# Redesigning a minibinder against a response regulator domain

The target is a response regulatory domain-containing protein from Mesotoga, and the sequence used here may be a single domain of it. The site lies mainly along a helix near its N-terminus, where hydrophobic side chains sit among polar and positively charged ones. It extends to a neighbouring strand and to a patch near the C-terminus.

Target sequence: MKILIVEDEKNIVLSLKLMLEKMGHDVVCTRSGVEALEISRKISPDLVLLDIVLPGMDGFLVCQAMRKESDTSKTPIIFISALSREEDIKKAFNAGANEYIVKPFTPEKIRETVEKWL

Starting minibinder, 67 residues: QNYETIYQNDKFSIKRDEHGDAVLFFSVKGEPWPVFLPDISDEDLPELAEKAVEFAEENPDMSLVHQ

All structures and outcomes here are computed predictions, and binding has not been measured.

At the start, the binder's fourth strand lies along the target helix, near target residues Lys10, Asn11, Leu14 and Ser15. The binder's C-terminal loop reaches toward the strand carrying target Val28 and Cys29. Each trial makes one replacement in the template, meaning the best design so far, and is ranked against it.

## Trial 1: Leu64Gly

Leu64Gly, in the binder's C-terminal loop, leaves the ranking about the same. The leucine only grazes target Cys29, whereas the glycine forms a hydrogen bond with it, backbone to backbone. Glycine's flexibility may permit this approach, but the bond brings no clear advantage, and the starting design remains the template.

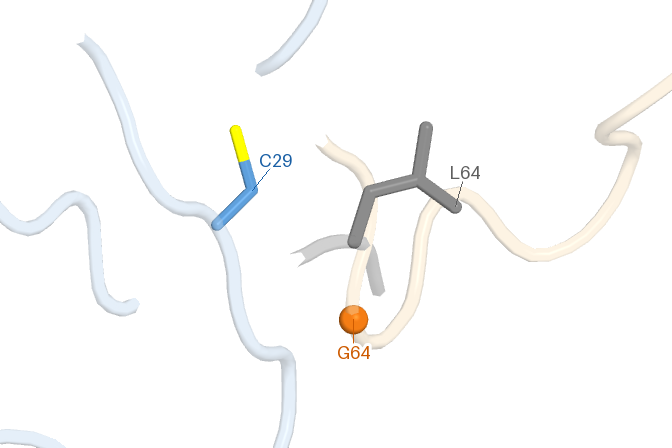
Leu64Gly beside target Cys29, with the old side chain in gray, the new one in orange and target residues in blue. In every panel, a dashed line is a polar contact in that particular model; the discussion ignores those that don't recur across predictions.

## Trial 2: Asp61Asn

Asp61Asn, in the same loop, ranks far lower and is discarded. The aspartate makes only glancing contact with target Lys10 and Arg31, yet the variant cannot be placed reliably on the target. Asparagine is similar in size but uncharged, which suggests that a negative charge is useful near these basic residues. An effect on the loop's shape is also possible.

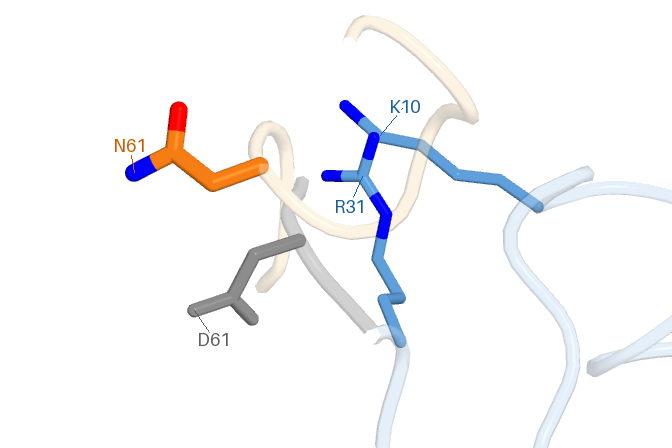
Asp61Asn, laid onto the earlier design's pose, with target Lys10 and Arg31.

## Trial 3: Val35Ala

With Val35Ala, in the binder's fourth strand, the design ranks lower. Valine rests against target Asn11, Leu14 and Ser15. Alanine keeps Leu14 and Ser15 but no longer reaches Asn11, and binder Trp33 loses touch with Asn11 and Leu14. Valine's branched side chain favors strand geometry and covers more surface, so it probably helps seat this whole segment. Val35 stays.

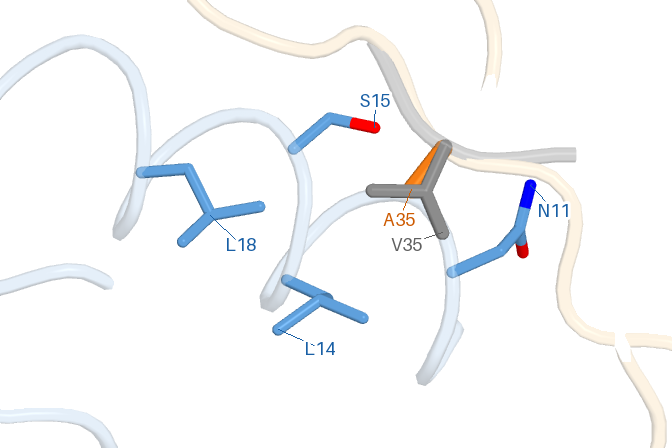
Val35Ala with target Asn11, Leu14, Ser15 and Leu18.

## Trial 4: Phe36Tyr

Phe36Tyr, at the next position along the strand, ranks higher and gives a new template. Both residues make a backbone hydrogen bond to target Ser15, but tyrosine gives up the phenylalanine's packing against Met19 and Pro107. Binder Asp21 also loses contact with Pro107.

Elsewhere, binder Pro38 gains contact with target Leu18, and binder Asp61 gains a backbone hydrogen bond to target Arg31. The added hydroxyl has no evident partner, so the benefit may come from a small shift in how the binder sits.

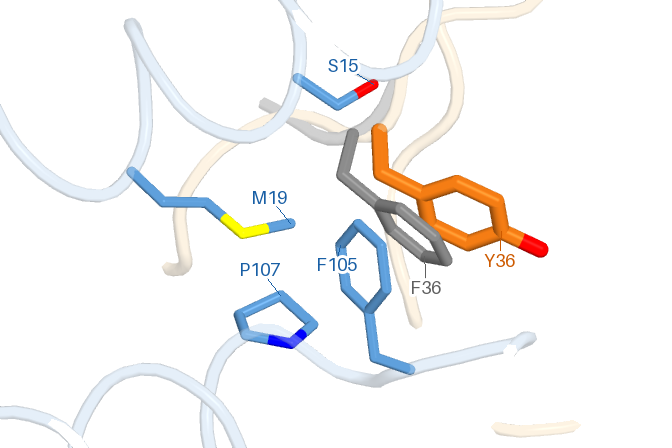
Phe36Tyr with target Ser15, Met19, Phe105 and Pro107.

## Trial 5: Met62Phe

Replacing a C-terminal loop residue, Met62Phe, drops the design far below the template. Methionine nestles against target Lys10, Val13 and Leu14, while the phenylalanine variant has no dependable predicted binding mode. Both side chains are hydrophobic, so shape is the likely difference: a slender, flexible chain can follow a surface that a rigid ring cannot. Met62 is retained.

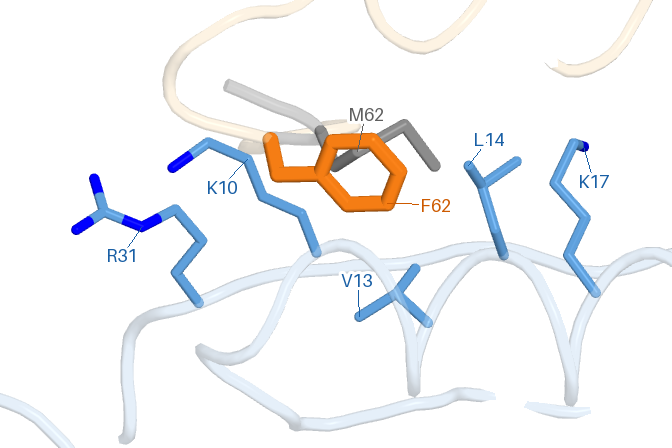
Met62Phe with target Lys10, Val13, Leu14, Lys17 and Arg31.

## Trial 6: Asp61Trp

Asp61Trp ranks far lower, so the template is unchanged. The aspartate now has a backbone hydrogen bond to target Arg31, but with tryptophan the arrangement of the complex becomes uncertain. Bulk may contribute, although it cannot explain the similar result with asparagine. Both replacements remove the carboxylate, making lost charge the simplest shared explanation.

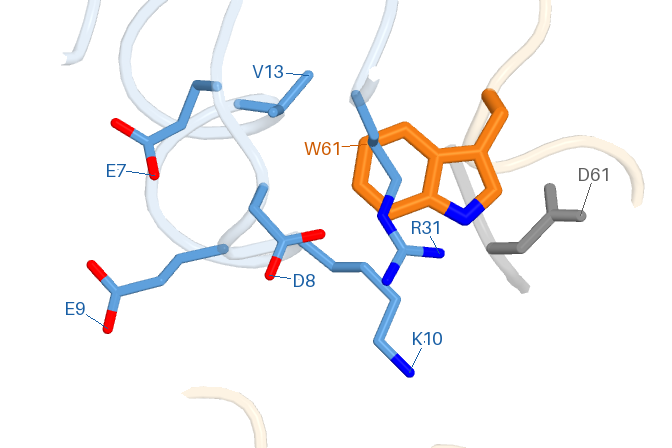
Asp61Trp, laid onto the earlier design's pose, with target residues including Glu9, Lys10, Val13 and Arg31.

## Trial 7: Gln67Lys

At the binder's C-terminus, Gln67Lys makes little difference to the ranking and is not kept. Glutamine brushes target Lys17, Glu21, Asp26 and Val27, and lysine brushes the same residues except Asp26. Binder Val65 gains contact with target Cys29. Despite the nearby acidic groups, no salt bridge appears, perhaps because the chain end is too mobile.

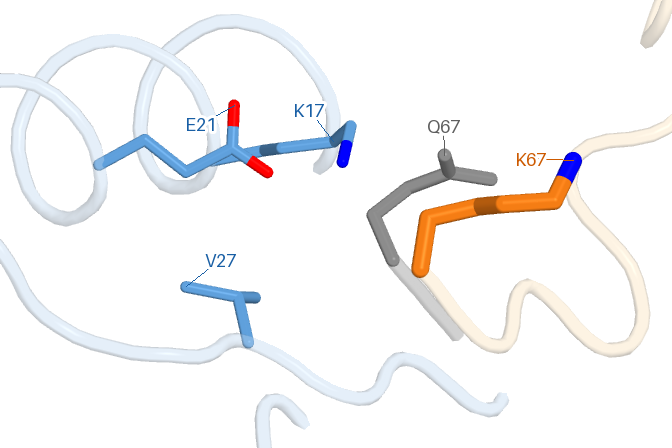
Gln67Lys with target Lys17, Glu21 and Val27.

## Trial 8: Pro38Arg

Pro38Arg, in the loop after the fourth strand, ranks far lower and is set aside. Proline lies against target Leu18 and Lys22, whereas the arginine variant yields no trustworthy docking. The replacement exchanges a compact, nonpolar ring for a long, positive side chain beside a leucine and a lysine. Poor packing, charge repulsion and a looser backbone could each contribute.

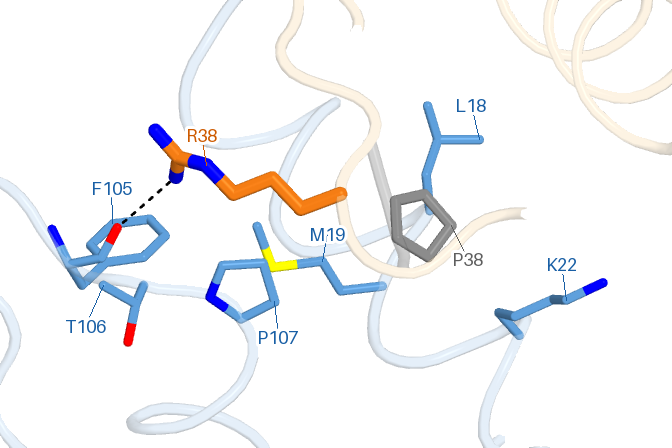
Pro38Arg with target residues including Leu18, Met19, Lys22 and Pro107.

## Trial 9: Phe55Gln

The ranking holds roughly level with Phe55Gln, in the binder's helix. Phenylalanine leans on target Lys17, and glutamine hydrogen-bonds to it instead. Lysine can suit either partner because it has a hydrocarbon stem and a charged tip. Binder Val65 also gains contact with Lys17, and binder Asp61 forms a salt bridge with target Arg31. These additions bring no net gain, so Phe55 stays.

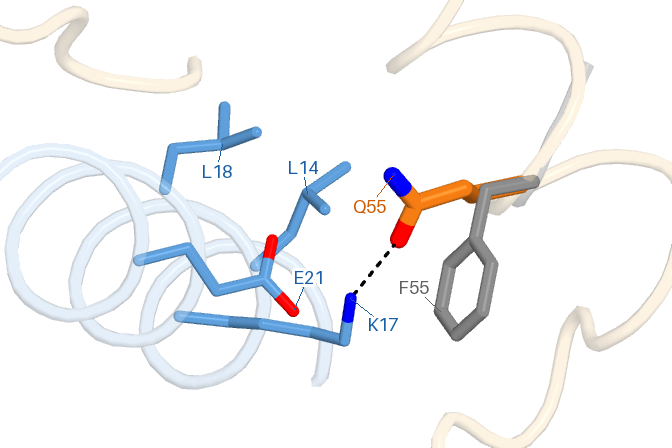
Phe55Gln with target Leu14, Lys17, Leu18 and Glu21.

## Trial 10: Pro34Arg

Pro34Arg, in the fourth strand, ranks higher and joins Tyr36 in the template. Arginine preserves the backbone hydrogen bond to target Asn11 but loses the proline's packing against it. Binder Val35 also loses contact with Asn11, and the backbone hydrogen bond between binder Asp61 and target Arg31 disappears.

The contacts do not explain the improvement. Proline lacks a backbone NH and fits poorly in many strands, so removing it may let this strand adopt a more regular shape.

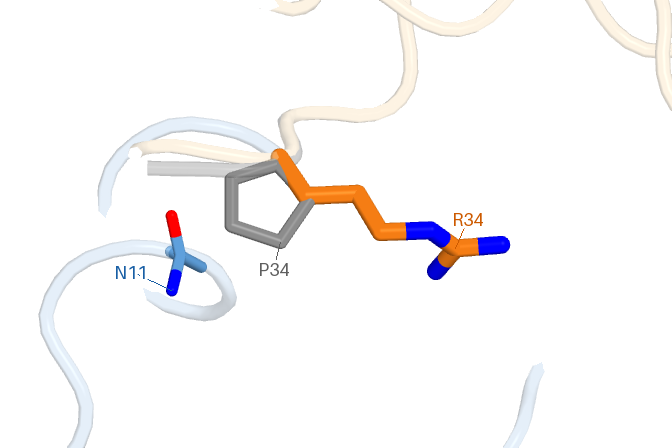
Pro34Arg beside target Asn11.

## Trial 11: Leu64Gly

On the updated template, Leu64Gly again ranks about the same. This time neither residue holds a persistent contact with the target. Binder Pro32 gains a backbone hydrogen bond to target Lys10, and binder Phe55 gains contact with target Leu14. The leucine side chain appears dispensable in both settings, but without a benefit the replacement is not adopted.

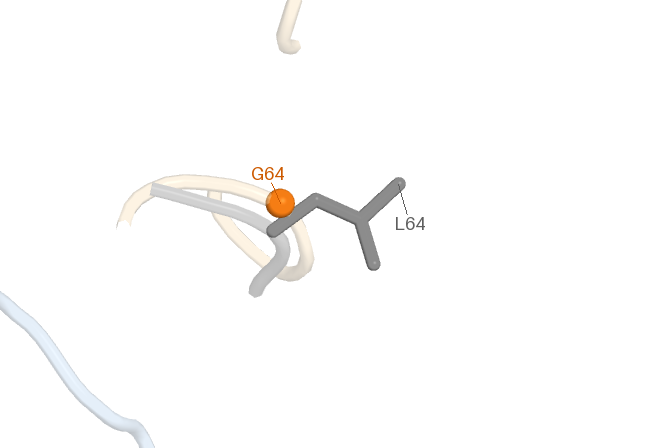
Leu64Gly, with no target residue close enough to be drawn.

## Trial 12: Asp21Tyr

Asp21Tyr, in the binder's third strand, leaves the rank essentially unchanged. In the current template the aspartate again touches target Pro107, and the larger tyrosine reaches both Pro107 and Thr106. Aromatic rings often sit well against proline, but extra coverage at this edge of the site seems to add little. Asp21 remains.

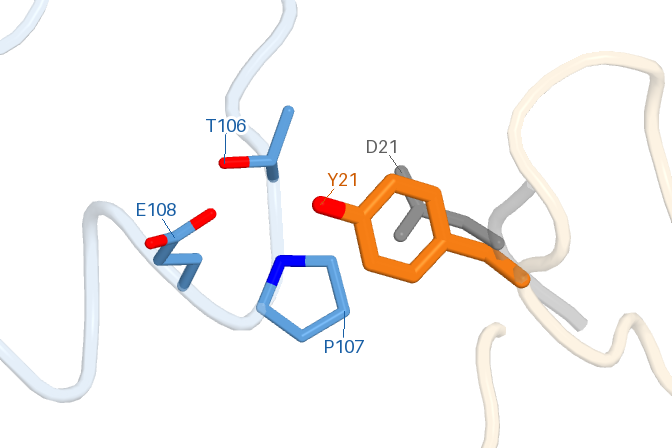
Asp21Tyr with target Thr106, Pro107 and Glu108.

## Trial 13: Lys15Arg

Lys15Arg, in the binder's second strand, ranks level with the template and is not carried forward. Neither side chain engages the target consistently. The replacement preserves a long, positively charged residue away from the interface, which fits the neutral result.

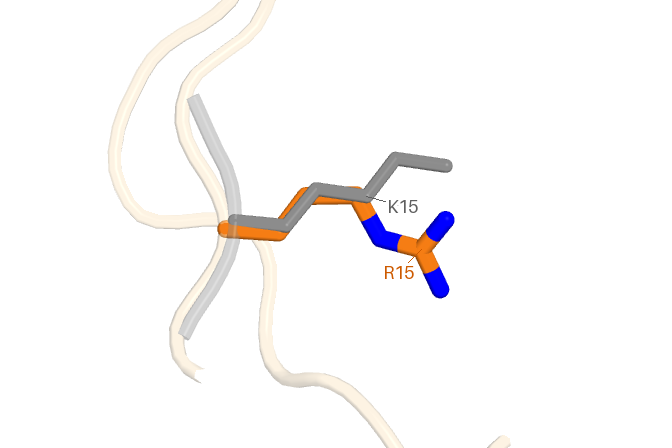
Lys15Arg, with no target residue near enough to show.

## Trial 14: Val35Gln

With Val35Gln, the design ranks far lower. Valine sits against target Leu14 and Ser15, but the glutamine variant has no well-defined position on the target. Glutamine would bring a longer, polar side chain against the leucine. Together with the alanine result, this suggests that the position needs both valine's compact bulk and its nonpolar character. The template keeps Val35.

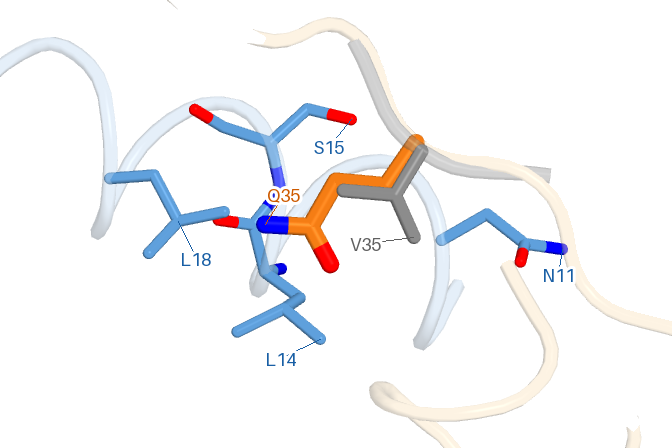
Val35Gln, laid onto the earlier design's pose, with target Asn11, Leu14, Ser15 and Leu18.

## Trial 15: Trp33Asp

Trp33Asp, also in the fourth strand, falls far lower in the ranking and is dropped. Tryptophan covers target Lys10 and Leu14, and with aspartate the predicted complex is no longer reliable. A carboxylate could in principle pair with the lysine, but it cannot replace a broad ring over the leucine and the lysine's stem. That nonpolar cover probably matters more here than complementary charge.

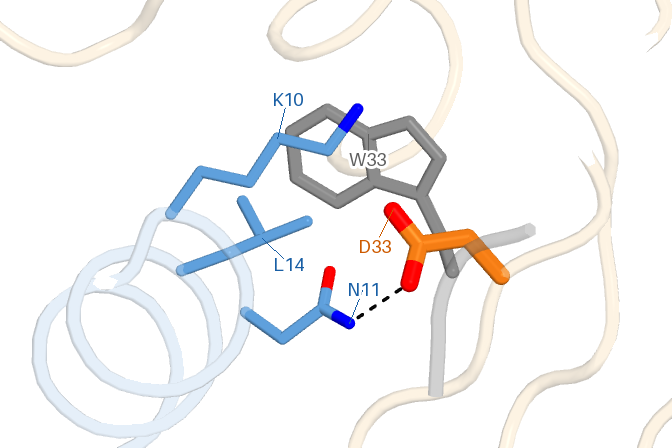
Trp33Asp with target Lys10, Asn11 and Leu14.

## Trial 16: Gln67Ile

Gln67Ile produces no clear change in rank, and the template stands. The terminal glutamine has no lasting target contact in this design, while isoleucine settles against target Val28. Binder Leu64 also gains contact with target Ile39. These hydrophobic pairings are chemically reasonable, but as with lysine, altering the chain end seems to have little influence.

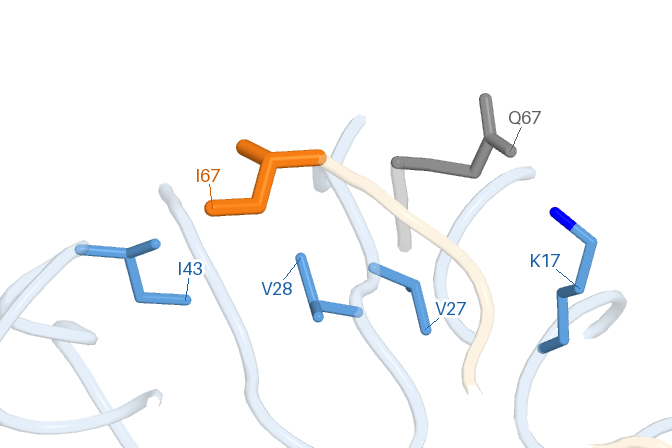
Gln67Ile with target Lys17, Val27, Val28 and Ile43.

## The resulting design

The best design carries Phe36Tyr and Pro34Arg. It ranks far higher than the starting design, and its interface is predicted with confidence.

Final sequence: QNYETIYQNDKFSIKRDEHGDAVLFFSVKGEPWRVYLPDISDEDLPELAEKAVEFAEENPDMSLVHQ

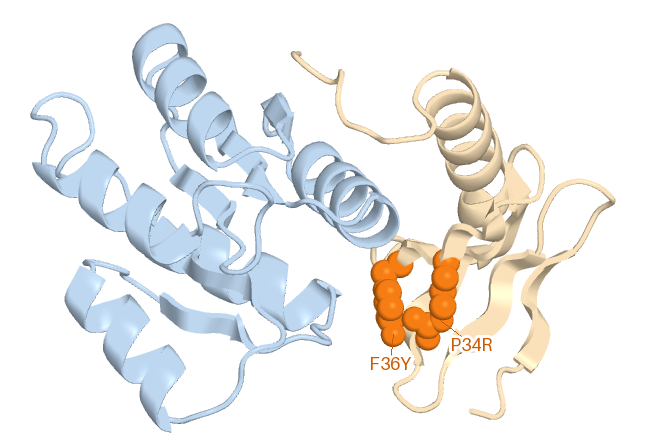
The whole final complex, with the target in pale blue, the binder in pale orange and the side chains that differ from the start as orange spheres.

## What this target wants from a binder

The predictions favor a binder strand laid along the target helix, with backbone hydrogen bonds from binder positions 34 and 36 to target Asn11 and Ser15. Arginine is preferred to proline at 34, and tyrosine to phenylalanine at 36, although neither gains a direct side-chain contact.

Around target Leu14, they favor nonpolar side chains of particular shapes: a broad aromatic at binder position 33, a compact branched residue at 35 and a flexible methionine at 62. Further along, binder Pro38 suits target Leu18 and Lys22, which are also met by binder Ala52 and Ile40 respectively, both untested. Aspartate is favored at binder position 61, near target Lys10 and Arg31, even without a steady contact in the final structure.

The changes to avoid are shrinking Val35 or making it polar, exchanging Trp33 for a small acid, placing a rigid ring at 62, putting arginine at 38 and removing the charge at 61. Binder positions 15, 21, 55, 64 and 67 tolerate the replacements tried, but added contacts there bring no clear predicted benefit.